# Side-chain swaps in a nanobody against KstR2

The target was the HTH-type transcriptional repressor KstR2 from Actinomycetes.

Target sequence: MRRDTRSALLDVAQERFAIDGFAGTSVRDLATAVGIKESSVYNHFSSKQAVLDAVLARIDERLMAVARRFGVPLGDPQNAVPVYEMITLEQLGAAAAGFLDVWLHDPGIVAARRVLTLEQYRTPEAARLLRELTVERPLAFQAAVFAELIRKGKFRPADPEALALAFWGPILAILVAAEEPGREPEAQRLLDLHLEHFRRTHSVGAGRARGRRRP

Starting nanobody, numbered sequentially along the chain: QVQLQESGGGLVQPGGSLRLSCAASGLTSSIIAMGWFRQAPGKEREFVAMILWRVSYTDYADSVKGRFTISRDNGKNTVYLQMDSLKPEDTAVYYCAALEDGILFWGLPDRYGSWGQGTQVTVSS

This is the structural model for those sequences.
Amino acid sequence: MRRDTRSALLDVAQERFAIDGFAGTSVRDLATAVGIKESSVYNHFSSKQAVLDAVLARIDERLMAVARRFGVPLGDPQNAVPVYEMITLEQLGAAAAGFLDVWLHDPGIVAARRVLTLEQYRTPEAARLLRELTVERPLAFQAAVFAELIRKGKFRPADPEALALAFWGPILAILVAAEEPGREPEAQRLLDLHLEHFRRTHSVGAGRARGRRRP
Amino acid sequence: QVQLQESGGGLVQPGGSLRLSCAASGLTSSIIAMGWFRQAPGKEREFVAMILWRVSYTDYADSVKGRFTISRDNGKNTVYLQMDSLKPEDTAVYYCAALEDGILFWGLPDRYGSWGQGTQVTVSS
Repeated sequence: MRRDTRSALLDVAQERFAIDGFAGTSVRDLATAVGIKESSVYNHFSSKQAVLDAVLARIDERLMAVARRFGVPLGDPQNAVPVYEMITLEQLGAAAAGFLDVWLHDPGIVAARRVLTLEQYRTPEAARLLRELTVERPLAFQAAVFAELIRKGKFRPADPEALALAFWGPILAILVAAEEPGREPEAQRLLDLHLEHFRRTHSVGAGRARGRRRP
Repeated sequence: QVQLQESGGGLVQPGGSLRLSCAASGLTSSIIAMGWFRQAPGKEREFVAMILWRVSYTDYADSVKGRFTISRDNGKNTVYLQMDSLKPEDTAVYYCAALEDGILFWGLPDRYGSWGQGTQVTVSS
């Protein structure tokens, strides 16, 4: 399907910003890639900064769409308690495995994390989105889940935020290390190790190993 | 819309084996996970096994662990359930289902958006 010029510019900009960064991409580069005059870019965007702002807004929308696909509540936490009550540690494990796949293979997420990483130190909105993706949203969600697991007696009494950090920290390290080509099988092995270790360490009545089975 | 078609059910003696297949068609890019569920007469539909569509993550109901193996061939958009050491209590209609949203809910039948017609598995002498 053919895209309008504005959408084509944003697609190219996201790709270029993901590789060369904002500073390393010129308006001429964008125009050339779309096949239009540089002056025509300014019919759609008042500046290169306006292009970046639009790319970041598109990234934010993509991050929210991923959260919805996972079933992560996006509204008021008070209204999401019934969802958190239904979630088991095994369901978090499945979600972690699914997130590893998205992190490595979803083109929108791959481009998003690269743009955000390159821009985080000079663009406050990029820093905010990266922090939300990698730290704030995962920890808040997981702390709410662990609070319910503790309340139900499935986990020993503990600070739910501390449990979320202990769960997510190693997963984030695995995600980052997996970005190098050829590292996915090791990342999956480490994720399995982490999930089983976490279960044995923190679950009430933990026994024999549970979790993913190897094909 | 995702369409699912099961096959491979039948009559087998206790201790026997069957292999169920579930072929997916239509909007298969929307699939997050595939599950097998079963329903015995007079009982509610229960979870049997699940597999994530794009990664090697599986889980099983306790009652079938070690006896059943779920697998997939994404080149054929097909999921398999290898059922070994079958028991009379495994007798049920087996359903394949696709989860298109909410990976956190893979164990809940009512969260699956697409279902096959079911295939009968009967284990008796």

Nothing was measured in a laboratory: every structure and every effect on binding here was computed.

## G102P and F105G

In the binder's CDR3, G102 formed a backbone hydrogen bond with target R69, and F105 rested against target G71 and V83. The variant's predicted affinity came out behind that of the starting design, which remained the current lead. It could not be placed reliably. Proline lacks a backbone NH and glycine has no side chain, so either swap could have loosened the loop.

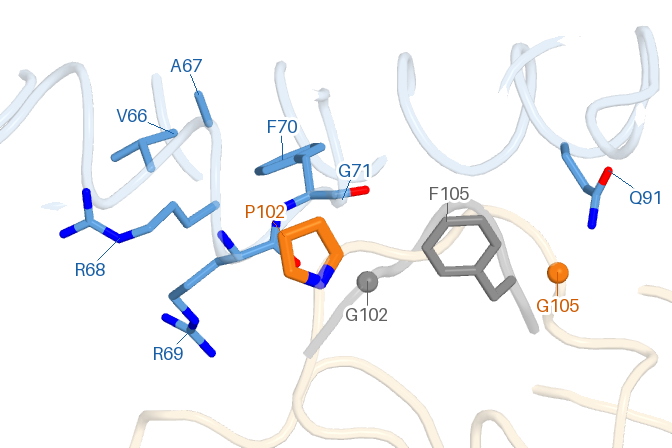
F105G and G102P laid onto the earlier pose near target R69, F70 and G71, with old side chains gray, new ones orange and target residues blue. Dashes in these pictures mark polar contacts in a single prediction; the description keeps to bonds found in a majority of the models.

## Y57P, D101L and W106V

Binder Y57, in CDR2, hydrogen-bonded to the target's E90 backbone and covered G93, A94 and A97. In CDR3, binder D101 grazed target R69, and W106 lay against target E90, Q91 and A94. With these swaps, the modelled association seemed to deteriorate. No dependable pose emerged, perhaps because the target helix lost its aromatic cover.

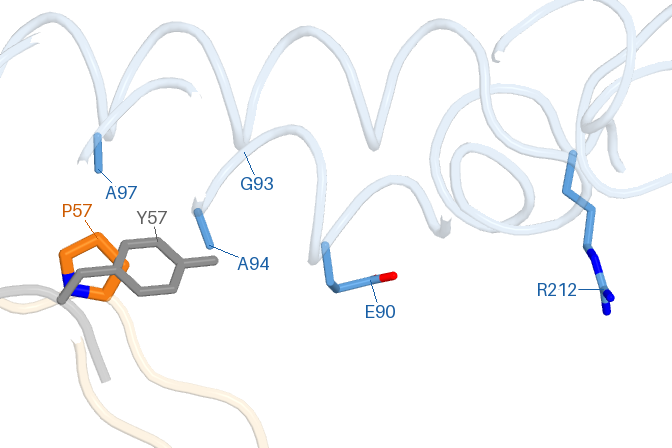
Y57P beside target E90, G93, A94 and A97.

## S56D and Y57E

Binder S56 brushed target Q188, next to Y57 on the helix. Computationally, this variant bound less favorably than the current lead. Its position was uncertain, but carboxylates would plausibly suit neither the target's alanines nor its acidic E90.

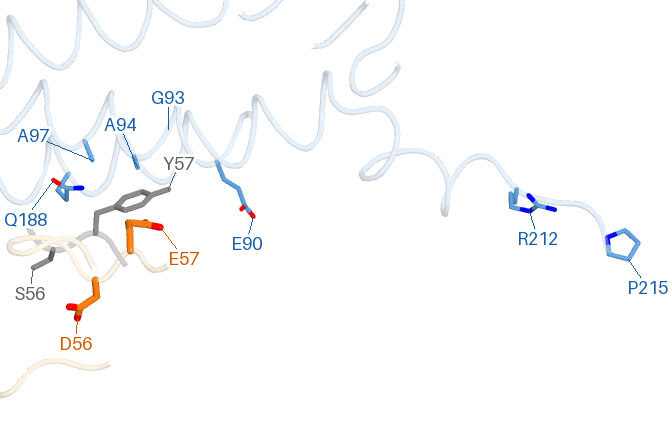
S56D and Y57E near target E90, A94, A97 and Q188.

## I32A and I103L

I32, in CDR1, touched target R69. I103, in CDR3, met target F70 and A95 and bonded to the F70 backbone. Predicted affinity fell behind the current lead's, and the geometry was unresolved. Alanine may have been too short to reach R69.

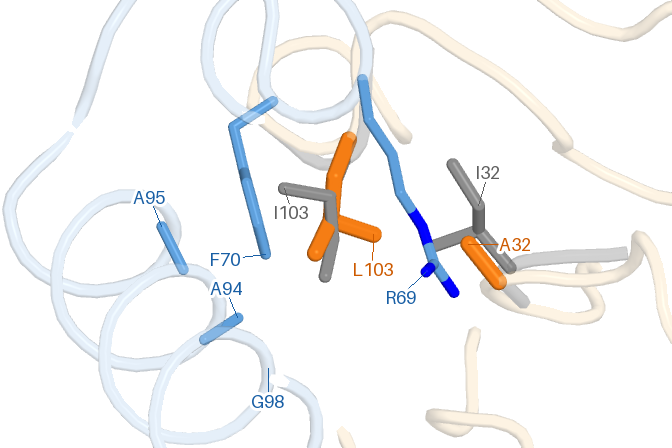
I32A and I103L with target R69, F70 and A95.

## L52I and Y57F

In CDR2, L52 and Y57 both leaned on target A97. With these conservative swaps, the computed association appeared to weaken. No trustworthy pose was available to explain why.

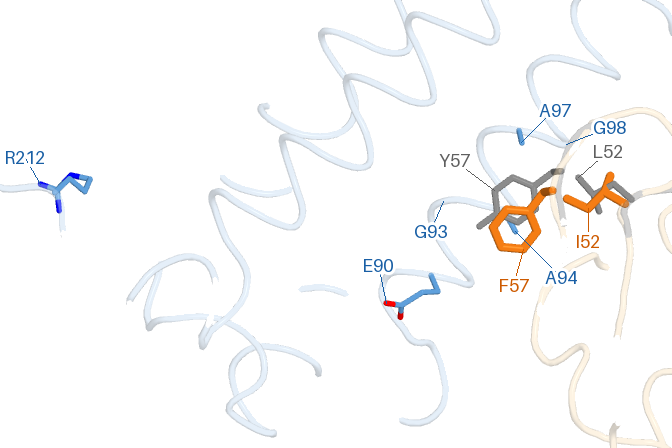
L52I and Y57F by target E90, A94 and A97.

## L104D and F105L

Binder L104 nestled among target residues including F70, V72, I87 and F141, while F105 reached target V83. In the model, this variant bound less well than the current lead. It found no clear placement, plausibly because burying aspartate in a greasy pocket is costly.

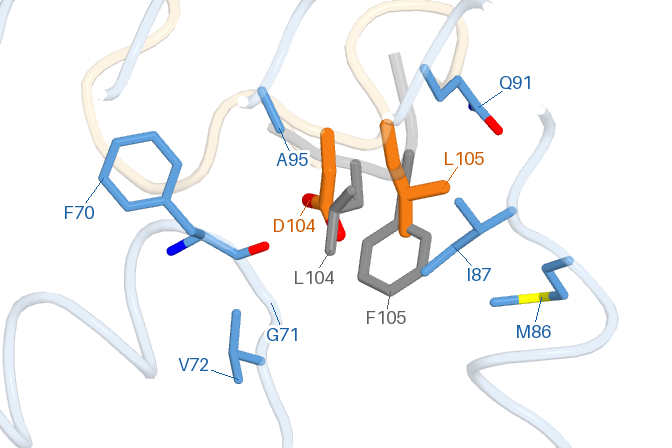
L104D and F105L among target F70, V72, M86 and I87.

## S56T, Y57F and I103L

Binder S56 skimmed target Q188, Y57 bonded to target E90, and I103 touched target F70 and A95. This variant's predicted affinity came out ahead, and it became the current lead.

T56 made no lasting contact. F57 gave up the hydrogen bond but stayed on target A94 and A97. L103 added a backbone bond to target R69, which may have outweighed CDR3's lost contacts with target L92 and A95. Y57F and I103L had each lost in other company, so context seemed to matter.

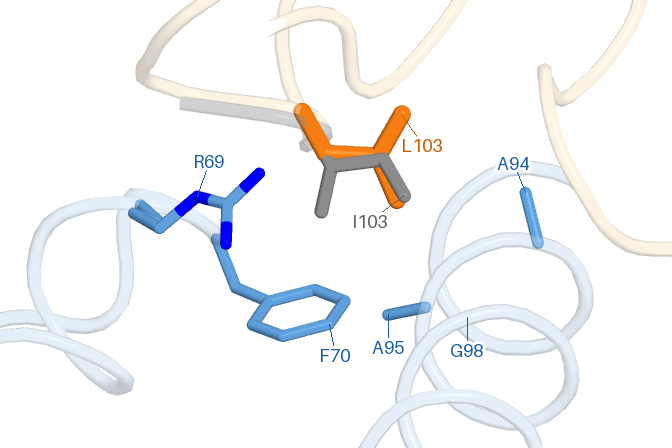
I103L near target R69, F70 and A95.

## R54Y and L104R

R54, in CDR2, formed a salt bridge with target D101, and binder L104 filled the pocket by target F70. With these swaps, the predicted association deteriorated sharply, leaving no credible pose. Removing a charge pair and pushing a charge into a nonpolar site were both likely costs.

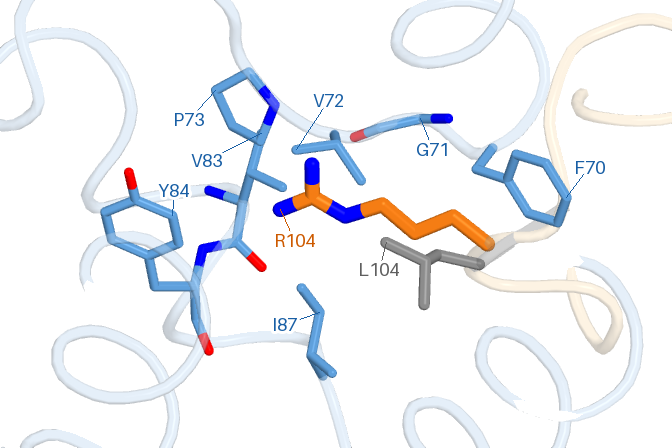
L104R laid onto the earlier pose near target F70, V72 and I87.

## I32F and G102A

Binder I32 and G102 both met target R69, by side chain and backbone respectively. Computationally, the variant bound far less favorably than the current lead. Its arrangement was unclear, though the added bulk may have crowded R69.

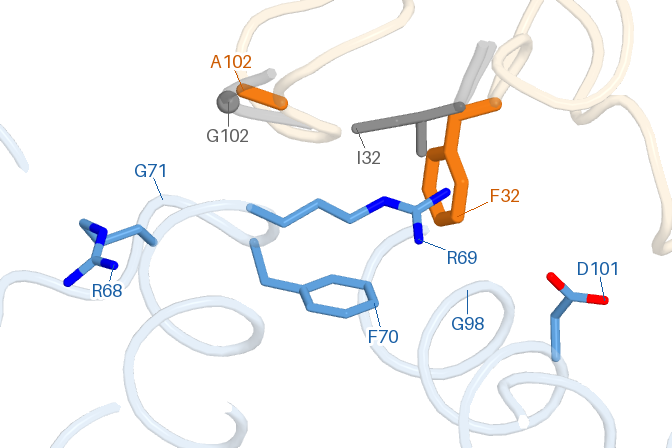
I32F and G102A around target R68, R69 and F70.

## I32L and W106S

Binder I32 lay against target R69, and W106 spanned target E90, Q91 and A94. Predicted affinity came out far ahead of the current lead's, and both swaps were carried forward.

L32 still touched R69, while S106 only grazed Q91. Binder D59 gained contact with target E90, and L103 with target A94 and A95, although L103 lost its R69 bond and L104 its packing against Q91. Removing the bulky indole may have let the loops resettle, but neither swap was tested alone.

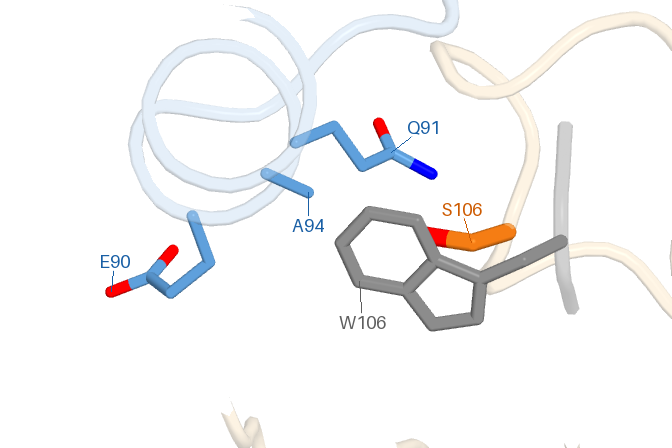
W106S beside target E90, Q91 and A94.

## L52Y and F105A

Binder L52 touched target A97, and F105 covered target G71, V83 and M86. With these swaps, the modelled association seemed to weaken greatly. Y52 met target G98 instead, binder F57 traded target A97 for E90, and A105 scarcely reached M86. Crowding in CDR2 and lost nonpolar surface in CDR3 could both have contributed.

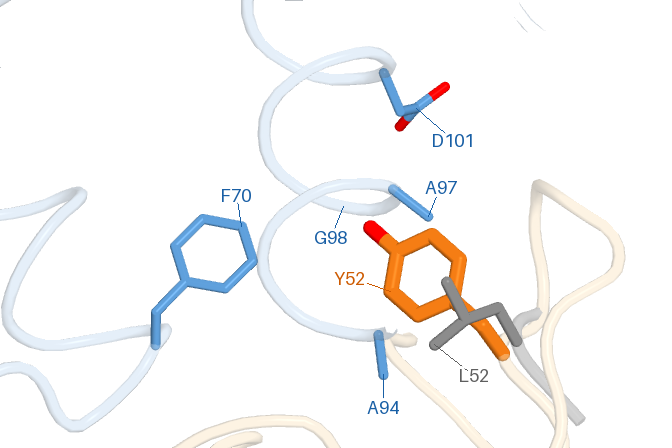
L52Y near target A94, A97 and G98.

## M50I and L103D

M50, in CDR2, lightly touched target A94, and binder L103 sat against target F70, A94 and A95. The variant was computed to bind much less well than the current lead. No reliable complex emerged; aspartate probably suited that nonpolar patch poorly.

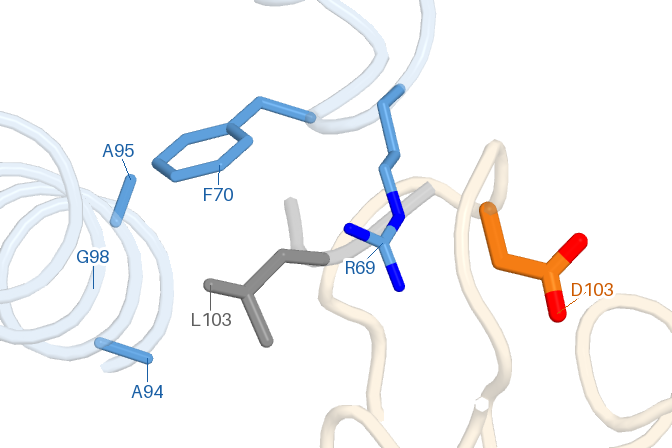
L103D laid onto the earlier pose by target F70, A94 and A95.

## F57V, E100Y and L104V

Binder F57 covered target G93, A94, A97 and L195. In CDR3, E100 brushed target R69 and L104 occupied the pocket. Predicted affinity trailed the current lead's.

V57 kept only A94 and A97, Y100 found no steady partner, and V104 no longer reached target V72, L92 or A95. Nearby backbone bonds rearranged. The valines were probably too small for their sites.

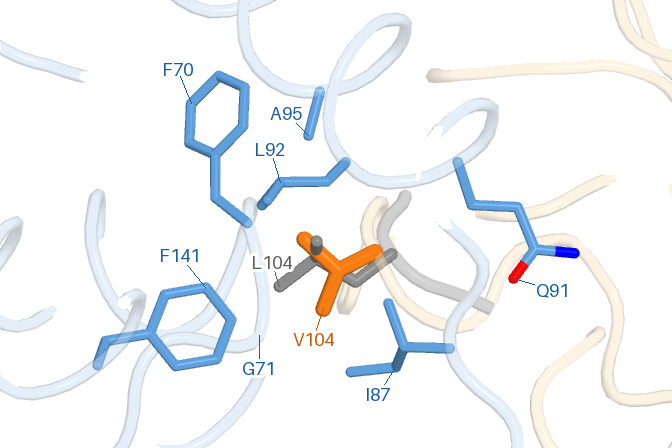
L104V among target F70, I87, L92, A95 and F141.

## F57Y, G102L and L108F

Binder F57 lay along the target helix, G102 bonded to target R69, and L108, in CDR3, touched target M86. With these swaps, the computed association seemed to deteriorate.

Y57 regained the bond to target E90, while L102 and F108 kept their predecessors' contacts. Binder L103 recovered its R69 bond but left target A94. These contacts did not explain the decline.

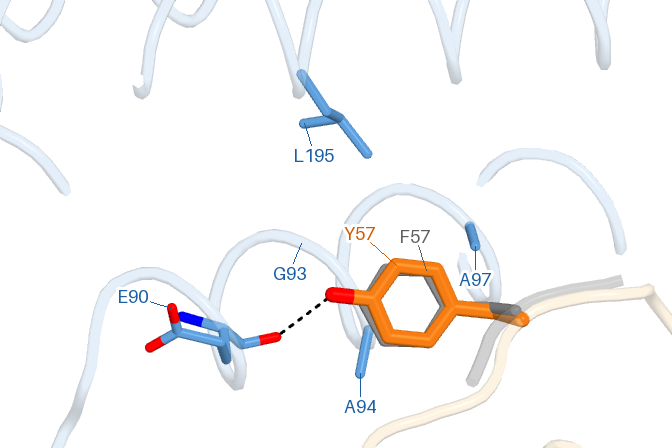
F57Y with target E90, G93, A94, A97 and L195.

## R54P, V55L and F105W

In CDR2, R54 paired with target D101 and V55 touched target A97 and D101; binder F105 met target V83 and M86. Computationally, the variant bound far less favorably than the current lead, with no settled pose. Proline could not form the salt bridge, and the larger side chains may have fitted badly.

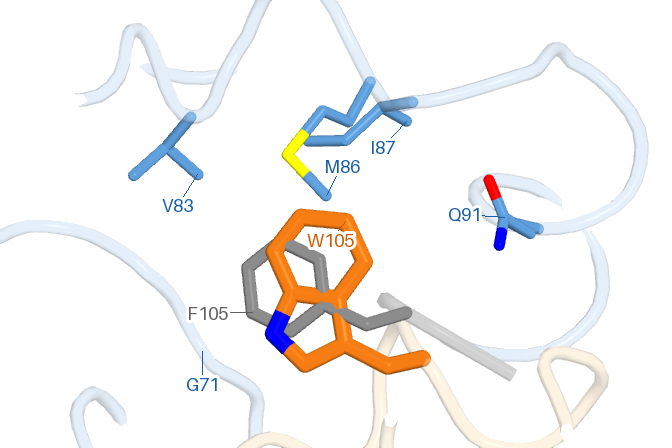
F105W near target G71, V83 and M86.

## L52F, L103R and F105P

Binder L52, L103 and F105 made nonpolar contacts around target A97, F70 and V83 respectively. Predicted affinity came out far behind the current lead's. Placement was uncertain, and extra bulk, a buried charge or a constrained backbone could each have been responsible.

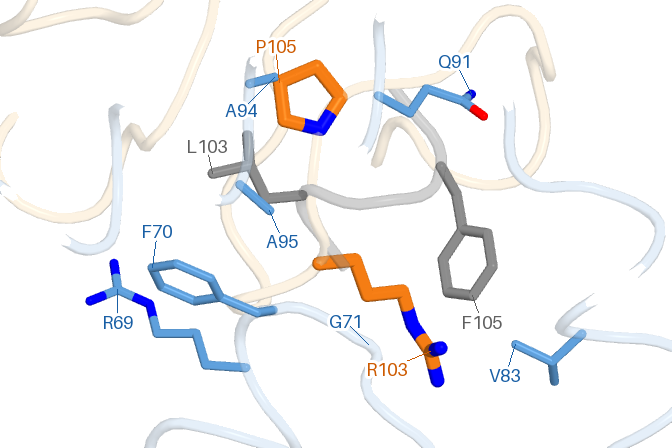
L103R and F105P laid onto the earlier pose near target F70, G71 and V83.

## S30D and S106Y

S30, in CDR1, had a backbone hydrogen bond to target R69, and binder S106 hardly reached target Q91. With these swaps, the modelled association seemed to improve, and the variant became the current lead.

D30 kept the bond, and Y106 lay against target Q91 and A94. Binder T56 gained hydrogen bonds to target Q188 and L103 regained its R69 bond, though L103 left target A94 and A95, and L104 left target L92. Aspartate may have complemented R69's charge, while tyrosine may have restored packing with less bulk than tryptophan.

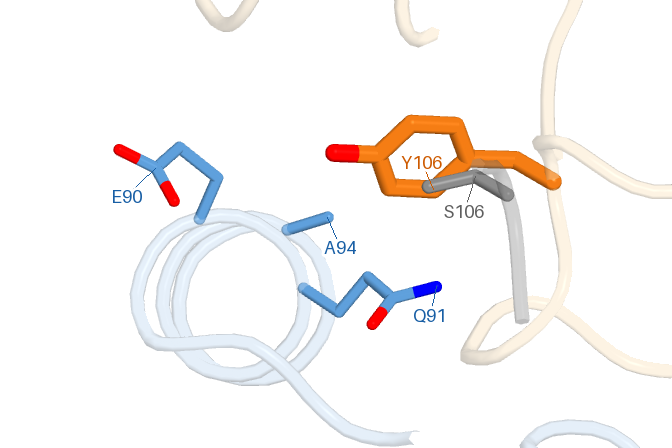
S106Y beside target E90, Q91 and A94.

## G102S and F105I

Binder G102 bonded to target R69, and F105 covered target G71, V83 and M86. In the model, this variant bound less favorably than the current lead.

S102 kept the backbone bond and binder D101 gained contact with R69, but I105 only skimmed target M86 and Q91, and binder L104 lost packing against Q91. The missing aromatic ring seemed the likelier cost.

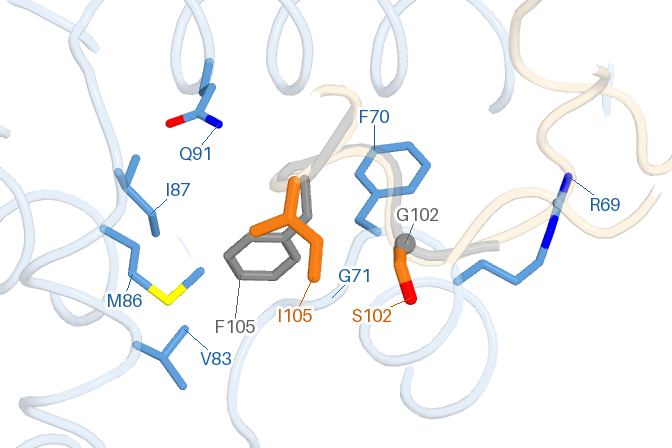
G102S and F105I near target R69, G71, V83 and M86.

## The resulting design

The best design came from the S30D and S106Y variant and was predicted to bind far better than the start. Altogether it carried S30D, I32L, S56T, Y57F, I103L and W106Y.

Final sequence: QVQLQESGGGLVQPGGSLRLSCAASGLTSDILAMGWFRQAPGKEREFVAMILWRVTFTDYADSVKGRFTISRDNGKNTVYLQMDSLKPEDTAVYYCAALEDGLLFYGLPDRYGSWGQGTQVTVSS

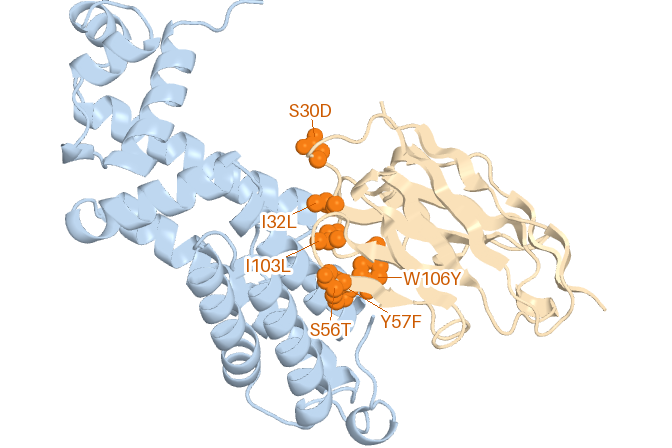
The final complex, with the target pale blue, the binder pale orange and side chains that differ from the start as orange spheres.

## What KstR2 wants from a binder

Swaps always came in groups, so preferences at single positions are inferences. The predictions favored a CDR3 whose backbone at 102–104 paired with target R69 and F70. That loop did best with glycine at 102, leucine at 103, leucine at 104 filling the pocket by target I87 and F141, and phenylalanine at 105 over target V83 and M86. Position 106 was more forgiving, with serine and tyrosine both appearing in improved designs.

In CDR2, the predictions favored nonpolar L52, V55 and F57 around target A97, arginine at 54 facing target D101, and threonine at 56 bonding to target Q188. In CDR1, they favored D30 and L32 beside target R69.

They disfavored variants with charges at binder positions 57, 103 or 104, prolines in the contact loops, or small side chains at 57 or 104. Every variant that replaced binder L52, R54, G102, L104 or F105 was predicted to bind less well.